# Editing a nanobody against a Bacteroidota phosphoribosylpyrophosphate synthetase

The surface this nanobody covers is made mostly of loops and short stretches of strand, with a helix at one edge. Isoleucines and a tyrosine offer places for hydrophobic packing, while serines, an asparagine and exposed backbone offer hydrogen bonds. It belongs to a Bacteroidota phosphoribosylpyrophosphate synthetase, of which the sequence below may be just one domain.

Target: MKNYDTLSEAINDLISNGYTYDFNLHQDCIKCASISIEIHPEDFEVDEFYRFEGMSSTDDNSILYAISSKNGIKGLLVDAYGVYSENLNEKMIQKLKMKH

Starting nanobody: QVQLQESGGGLVQAGGSLRLSCAASGITVSGKVMAWYRQTPGKQRERIAIIFPNSSTDYVDSVKGRFTISRDDAKNTMYLQMNSLIPEDTAVYYCNLNDEVNRRSTDFWGRGTQVTVSS

Predicted complex (target, then binder):
């Protein structure tokens, strides 16, 4: 597991390792707008995640997820505030909490 | 330079079959997302089938069970098998390849091949 000083450093390194798609977080899935697909929790795995703190301890926090899908694409999901408990269904919460 | 070349279109009677091919040059299709689109005059181009790097597939409802997308990475080629054709399938069919390079998604398109289904 690597240590990154900034979100940008982590994003750039992970892209060079094949995480080239951009994912967006939704209540019951992640979506990839560039190819217009959605991927449900049973169809992706979180390979790595990293937490970053911004200048403000409350509003600038972000979590970066490196994700692989069963259909063979790899990409990144940035959750800039971590508001998962109210907006995510239980399967998404469980998949993103990384119990390991 | 990337080029996608469709072939296999033509005139066919309703109930018939056609197989479209999309040969790629200047880019390797392995590991890429590819799709077939079609367009009728006056309408926007519609994605009808998509194939992922692991060869899993998805289809719009209007072609499910009749059309099959596939890939042969060794031949650098994608296919669309079209069975049980109906006049509503008449369209120009386009090959699409999506490539993610340098944090940018790039779509490459073929020139299209005409499929005409007569009643």
């Amino acid at each position: 597991m690597k240590n990154y000083d900034t979100l940008s450093e982590a994003i750039n390194d992970l892209i060079s390792n094949g995480y080239t798609y951009d994912f967006n977080l939704h209540q019951d899935c992640i979506k990839c707008a560039s190819i217009s697909i959605e991927i449900h929790p049973e169809d992706f795995e979180v390979d790595e995640f990293y937490r970053f703190e911004g200048m403000s301890s409350t509003d600038d926090n972000s979590i970066l997820y490196a994700i692989s899908s069963k259909n063979g694409i790899k990409g990144l999901l940035v959750d800039a505030y971590g508001v998962y408990s109210e907006n995510l269904n239980e399967k998404m919460i469980q998949k993103l909490k990384m119990k390991h | 330079q990337v080029q996608l070349q469709e072939s296999g279109g033509g005139l066919v009677q309703a109930g018939g079959s056609l197989r479209l091919s999309c040969a790629a040059s200047g880019i390797t299709v392995s590991g890429k997302v590819m799709a077939w689109y079609r367009q009728t005059p006056g309408k926007q181009r519609e994605r009808i089938a998509i194939i992922f790097p692991n060869s899993s597939t998805d289809y719009v409802d209007s072609v499910k069970g009749r059309f099959t997308i596939s890939r042969d990475d060794a031949k650098n080629t994608m296919y669309l098998q079209m069975n049980s054709l109906i006049p509503e399938d008449t369209a120009v069919y386009y090959c699409n390849l999506n490539d993610e390079v340098n944090r940018r998604s790039t779509d490459f398109w073929g020139r299209g091949t005409q499929v005409t289904v007569s009643s």

Residues are numbered sequentially along each chain, not by an antibody scheme. All structures here are computed, so every effect on binding is a prediction, not a measurement.

At the start, the nanobody's Val33 in CDR1 rests on target Tyr21 and Ile35, and its framework Arg47 hydrogen-bonds to the backbone of target Ile35 and Ser36. In CDR2, Phe52, Pro53 and Asn54 cover target Ile37, Lys70, Asn71 and Ile73. In CDR3, Asn98 meets target Ile35, and Glu100 meets target Thr20, Tyr21 and Ser34.

Each mutant is built on, and compared with, the best design so far, called the baseline. Edits always refer to the nanobody.

## 1. P53L/N98Y

The pair P53L/N98Y is predicted to impair binding. In the baseline, Pro53 lies against target Ile73 and Asn98 against target Ile35. Both replacements are larger, and leucine also releases proline's constraint on the CDR2 backbone. The mutant has no reliable modeled placement, so its contacts cannot be read, and neither edit can be singled out.

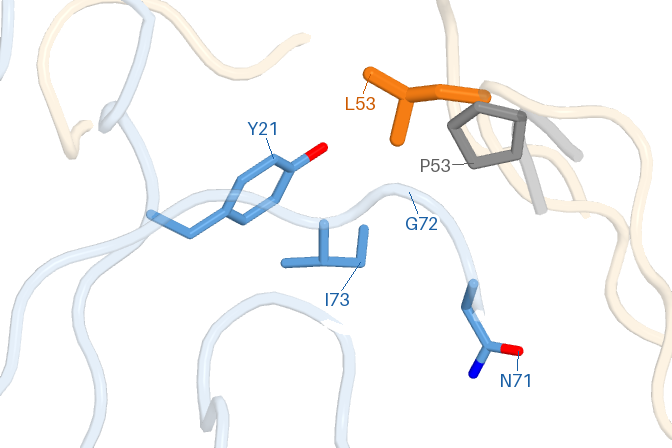
P53L beside target Tyr21, Asn71, Gly72 and Ile73, with the old side chain in gray, the new one in orange and target residues in blue. Only one of the repeated predictions is pictured each time, with dashes for its possible hydrogen bonds; some don't hold up in repeat predictions, and the text doesn't count them.

## 2. S30R

S30R, in CDR1, is predicted to improve binding. Neither serine nor arginine makes a lasting contact with the target, so the contacts do not explain the gain. A longer-range attraction to this acidic protein is one possibility. Arg30 joins the baseline.

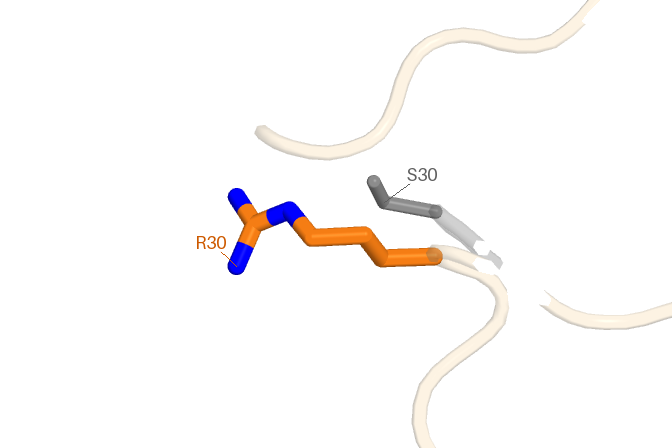
S30R, with no target residue near enough to be drawn.

## 3. S56E

With S56E, predicted binding is essentially unchanged. Ser56 in CDR2 only grazes target Asn71, whereas the longer glutamate packs against it. Any benefit may be offset by the cost of drawing a charged group out of water. The baseline keeps serine.

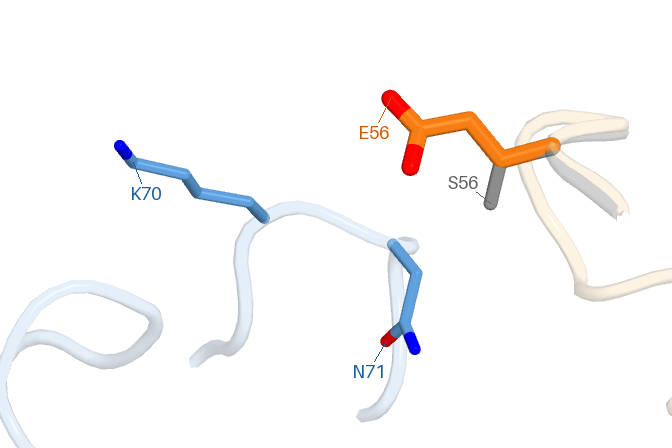
S56E near target Lys70 and Asn71.

## 4. V33L/E100G

V33L/E100G is predicted to leave binding about the same. Leucine trades Val33's contact with target Ile35 for one with target Ile73. Glycine keeps the hydrogen bond from its own backbone to target Thr20, but gives up Glu100's packing on Thr20 and Tyr21 and its bond to Ser34.

Meanwhile, the nanobody's Asn98 and Ser105 gain hydrogen bonds to target Tyr21 and Ser34, respectively, which may compensate. Neither edit is kept.

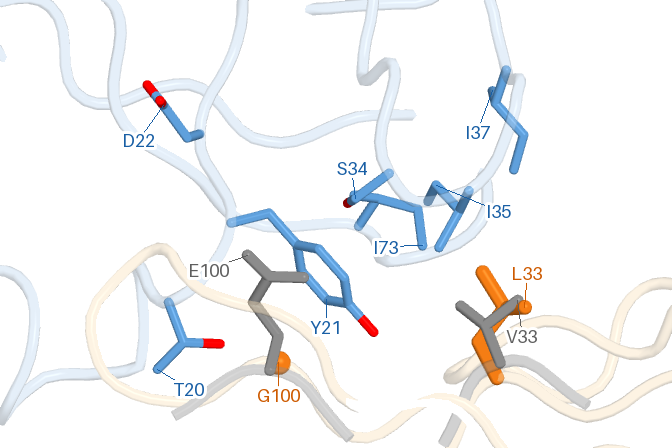
V33L and E100G among target Thr20, Tyr21, Ser34, Ile35 and Ile73.

## 5. V33F/F52S

Combining V33F/F52S is predicted to impair binding severely. Val33 had rested on target Ile35, and Phe52 had spanned target Ile37, Asn71 and Ile73. The edits add a ring at one position and strip it from the other, and no dependable complex emerges. Crowding, lost hydrophobic coverage or both could be responsible.

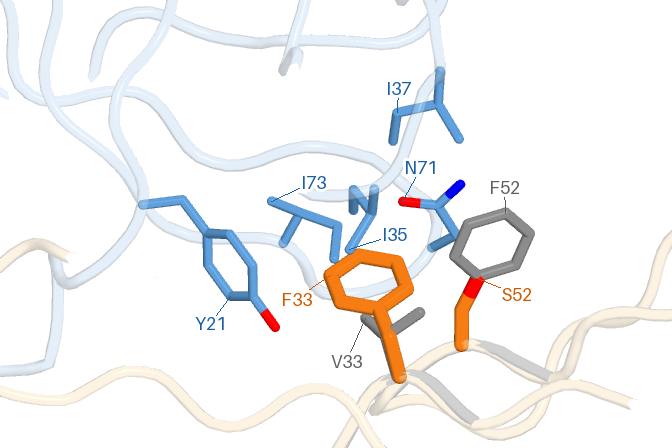
V33F and F52S laid onto the baseline's pose, with target Tyr21, Ile35, Ile37, Asn71 and Ile73.

## 6. P53Y/S56L

P53Y/S56L is predicted to impair binding greatly, and the nanobody's position becomes uncertain. The baseline's Pro53 sits on target Gly72 and Ile73, while Ser56 only brushes target Asn71. Packing against a glycine means approaching the backbone closely, which could leave little room for tyrosine, although the leucine may also contribute.

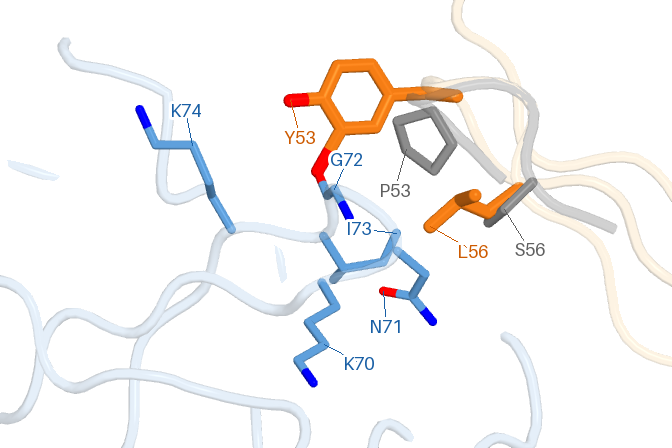
P53Y and S56L near target Lys70, Asn71, Gly72 and Ile73.

## 7. P53K/R103L

For P53K/R103L, the prediction is sharply impaired binding. A long, charged lysine replaces the proline on target Gly72 and Ile73, and leucine replaces the CDR3 arginine that lay against Ile15 of the target's helix. Lysine seems a poor match for that nonpolar spot, but with no trustworthy structure the two effects cannot be separated.

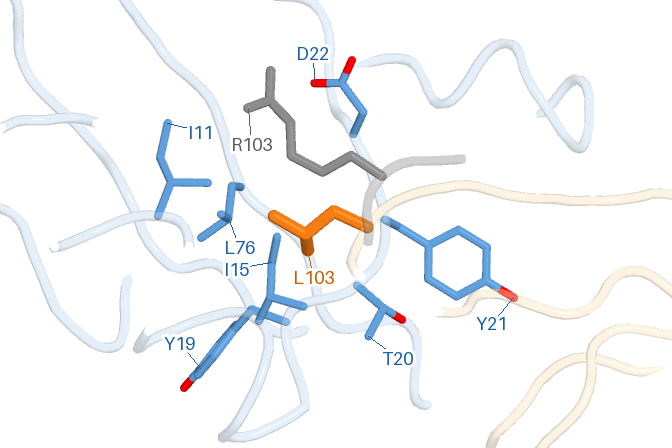
R103L laid onto the baseline's pose, near target Ile11, Ile15, Thr20 and Asp22.

## 8. S55D/E100Q

Together, S55D/E100Q are predicted to improve binding. Position 55 in CDR2 has no stable target contact before or after. Gln100 preserves glutamate's packing on target Thr20 and Tyr21 and its hydrogen bond to Ser34. The bond with Thr20, previously made by the nanobody's backbone, now goes to the target's backbone.

Glutamine has glutamate's reach, can donate hydrogen bonds and carries no charge to repel nearby target Asp22. That is a plausible explanation, though Asp55 may share the credit. Both edits enter the baseline.

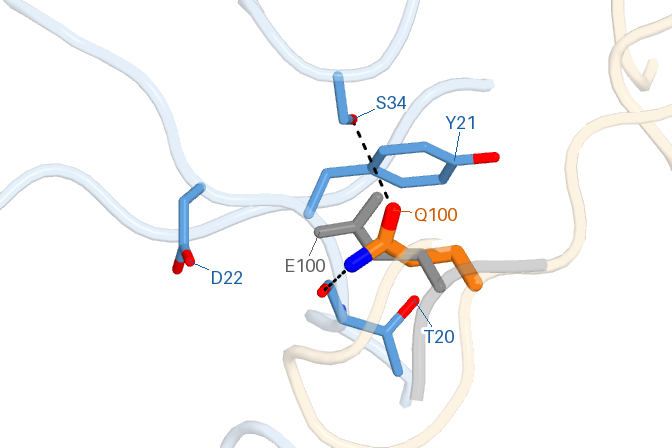
E100Q with target Thr20, Tyr21, Asp22 and Ser34.

## 9. R103G

R103G is predicted to have little effect on binding. In the current baseline, Arg103 packs against target Ile11 and Ile15 and forms a salt bridge with Asp22. Glycine merely skims Ile15 and Thr20, and the nanobody's Gln100 also loses its bond to the Thr20 backbone.

The contacts would suggest a penalty. Perhaps what the flexible arginine gains is offset by the cost of holding it still. The edit is not adopted.

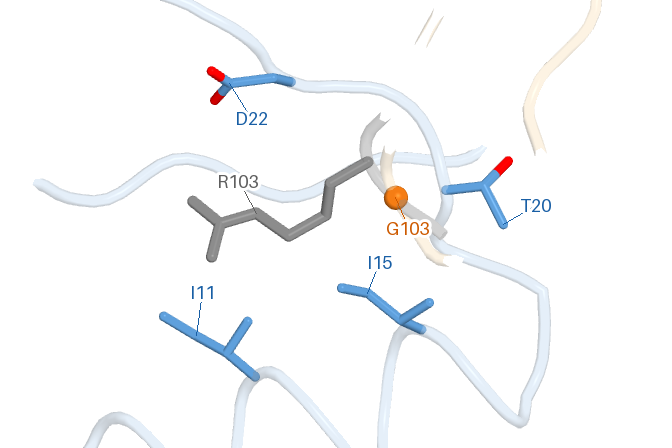
R103G near target Ile11, Ile15, Thr20 and Asp22.

## 10. V33A/S105E

V33A/S105E is predicted to impair binding substantially. Alanine still touches target Ile35, but with less hydrophobic surface than valine. In CDR3, Glu105 packs on target Ser34, which serine only grazed, yet brings a negative charge close to target Asp22.

Elsewhere on the nanobody, Phe52 leaves target Ile73 and Gln100 loses its bond to the Thr20 backbone, while Asn98 gains one to the Ser34 backbone. Thinner packing and repulsion are both reasonable suspects.

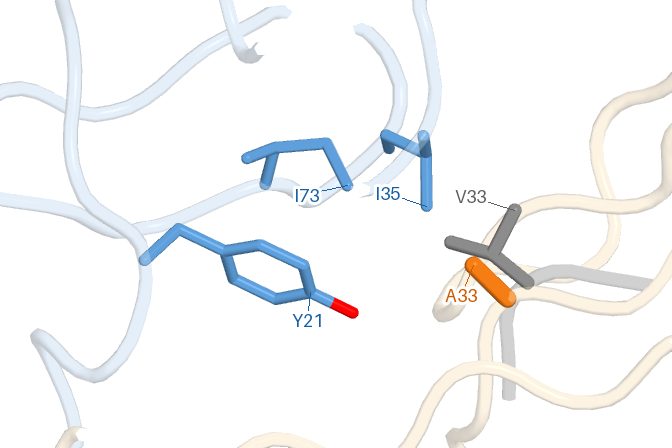
V33A with target Tyr21, Ile35 and Ile73.

## 11. V33Y

On its own, V33Y is predicted to impair binding severely. Tyrosine touches target Ile35 just as valine does, so the contacts do not account for the loss. Both mutants with a ring here fare badly, while the one with leucine holds level, suggesting a space suited to a medium-sized aliphatic side chain.

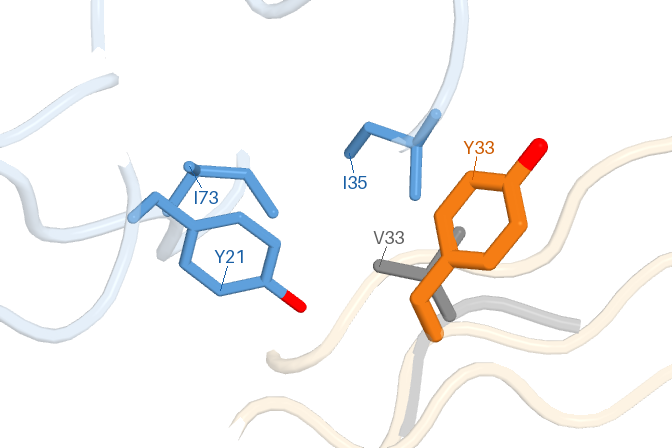
V33Y with target Tyr21, Ile35 and Ile73.

## 12. N54Q

Lengthening one CDR2 side chain with N54Q is predicted to impair binding. Asn54 hydrogen-bonds to the backbone of target Lys70, packs on Asn71 and shares a backbone-to-backbone bond with it. Glutamine keeps both Asn71 contacts and reaches Gly72, but loses the Lys70 bond. The extra methylene probably carries the amide past its partner.

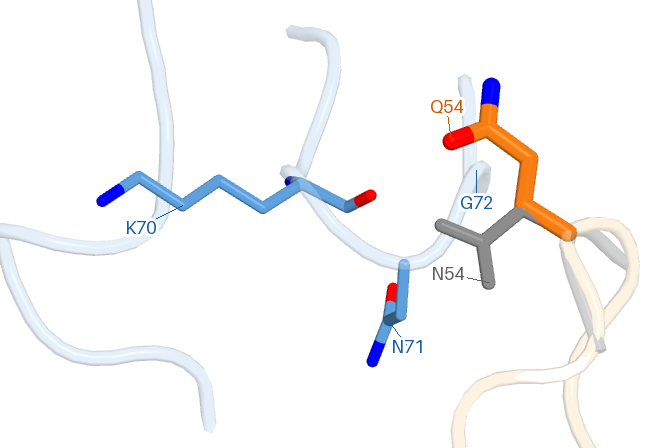
N54Q beside target Lys70, Asn71 and Gly72.

## 13. F52Q

The single edit F52Q is predicted to impair binding greatly. Phenylalanine's broad face covers target Ile37, Asn71 and Ile73, and with glutamine the model no longer settles on a convincing arrangement. As with the earlier serine, a polar group seems unable to stand in for a ring lying across two isoleucines.

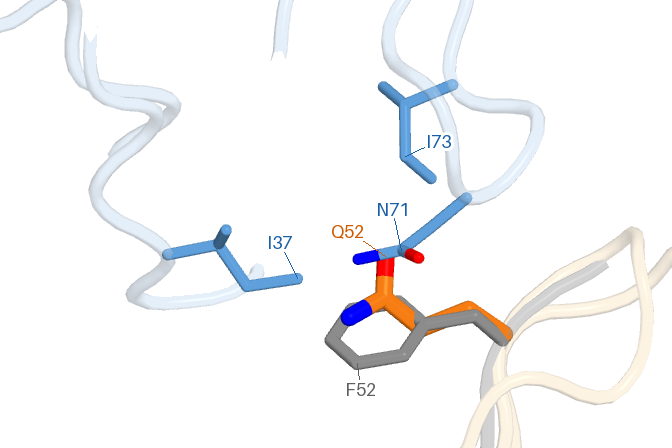
F52Q with target Ile37, Asn71 and Ile73.

## 14. P53I/N98T

P53I/N98T is predicted to impair binding by a wide margin. Both positions keep their partners: target Gly72 and Ile73 for Ile53, and target Ile35 for Thr98. However, the nanobody's Asn54 loses its backbone bond with target Asn71, and its Arg103 leaves target Ile11 and picks up Thr20. The two beta-branched replacements may shift the loops even while their own contacts persist.

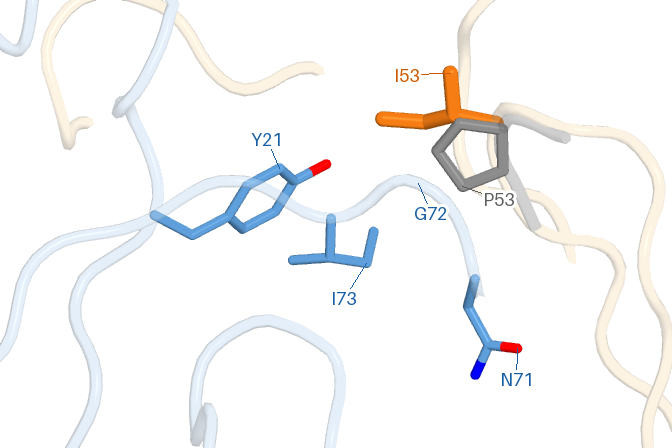
P53I near target Tyr21, Asn71, Gly72 and Ile73.

## 15. N98H/N102G

In CDR3, N98H/N102G is predicted to improve binding. Where Asn98 packed only on target Ile35, histidine also reaches Tyr21 and Ser34. Gly102 gives up asparagine's packing on target Ile15 and only brushes Ile15 and Thr20. Three other contacts disappear: Asn54's backbone bond with target Asn71, Gln100's bond to target Ser34 and Arg103's packing on target Ile11.

Histidine's compact, polar ring may suit this mixed surface, and glycine may let the loop relax, but neither is tested alone. The baseline takes both.

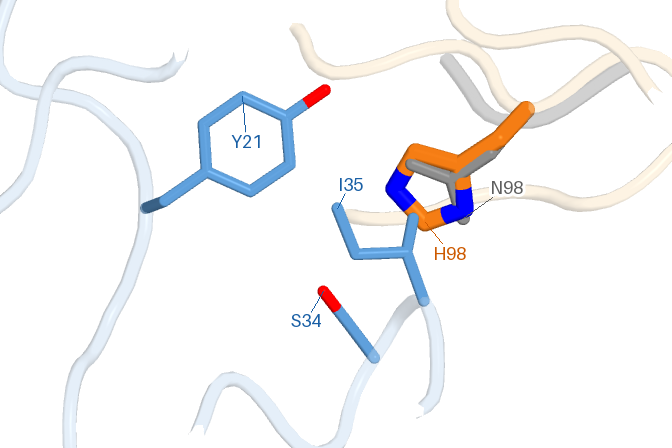
N98H with target Tyr21, Ser34 and Ile35.

## 16. G102D/S105D

Adding two aspartates through G102D/S105D is predicted to impair binding. Asp102 loses glycine's light contact with target Ile15 and Thr20, whereas Asp105 packs on and hydrogen-bonds to target Ser34, which serine hardly reached. Extra negative charge facing an acidic target may outweigh the new bond, as may the loss of glycine's flexibility.

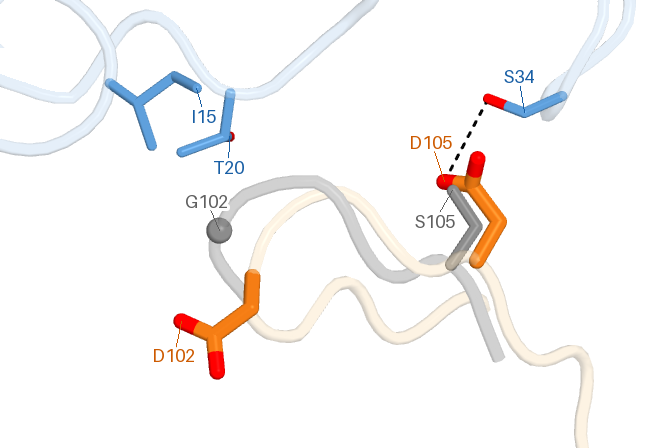
G102D and S105D near target Ile15, Thr20 and Ser34.

## 17. P53H

P53H is predicted to impair binding. Proline's packing on target Gly72 and Ile73 gives way to glancing contact with Asn71 and Gly72. The nanobody's Ser56 now rests on Asn71, but its Val33 leaves target Ile35 and its Gln100 stops packing on target Thr20. Changes across all three CDRs suggest that proline helps seat the whole nanobody.

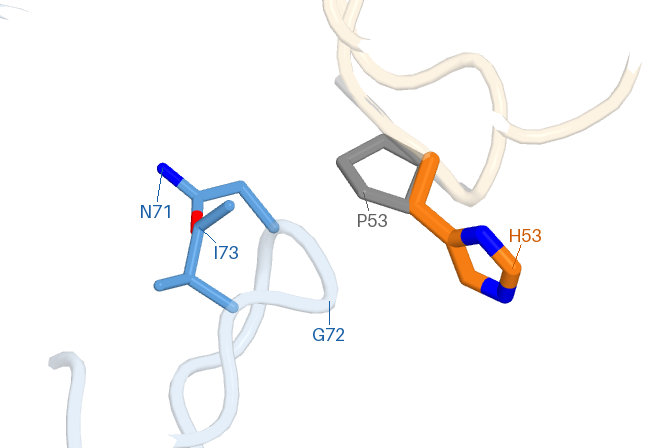
P53H beside target Asn71, Gly72 and Ile73.

## 18. P53F

P53F is predicted to impair binding severely. Phenylalanine retains proline's contacts with target Gly72 and Ile73 and adds Tyr21, so lost contacts are not the explanation. Every mutant replacing Pro53 fares worse, whether the substitute is aliphatic, aromatic or charged. Proline's compactness and backbone constraint are the likely common factors.

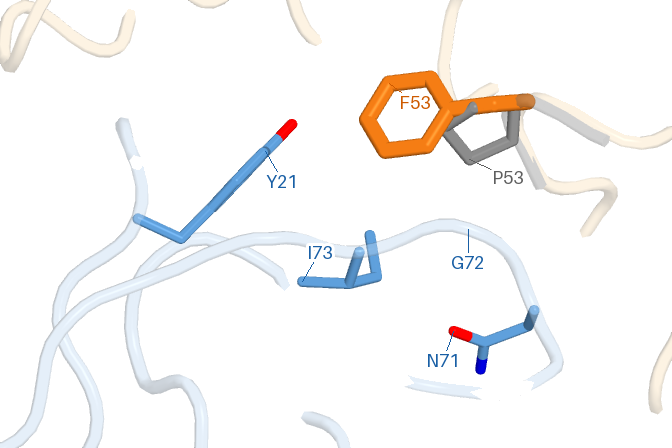
P53F with target Tyr21, Asn71, Gly72 and Ile73.

## The final design

The best design is mutant 15, which carries S30R/S55D/N98H/E100Q/N102G. It is predicted to bind far better than the starting nanobody, and its interface is modeled with confidence.

Final nanobody: QVQLQESGGGLVQAGGSLRLSCAASGITVRGKVMAWYRQTPGKQRERIAIIFPNDSTDYVDSVKGRFTISRDDAKNTMYLQMNSLIPEDTAVYYCNLHDQVGRRSTDFWGRGTQVTVSS

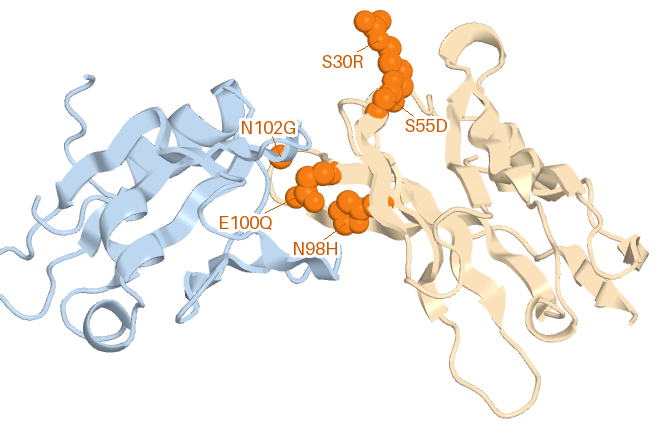
The whole final complex, with the target in pale blue, the nanobody in pale orange and side chains that differ from the start as orange spheres.

## What this target wants from a binder

The predictions favor a closely fitted CDR2: a hydrophobic ring at position 52 over target Ile37, Asn71 and Ile73, proline at 53 against Gly72 and Ile73, and the short amide of Asn54 reaching the Lys70 backbone. Beside these, they favor a medium-sized aliphatic residue such as Val33 on target Ile35. The nanobody's Arg47 still bonds to the backbone of target Ile35 and Ser36, but its importance is untested.

In CDR3, the favored combination has His98 across target Tyr21, Ser34 and Ile35, neutral Gln100 on Thr20 and Tyr21, and glycine at 102, though each arrived with a second edit. The nanobody's positions 56 and 103 appear more forgiving, and its Arg30 gives a predicted gain without steady contact.

The predictions argue against replacing Pro53, putting polar residues at 52, placing aromatic rings at 33 or lengthening Asn54. More tentatively, they discourage adding acidic side chains to CDR3 near target Asp22. Across this surface, they favor side chains of fitting size and shape over those that simply touch more of the target.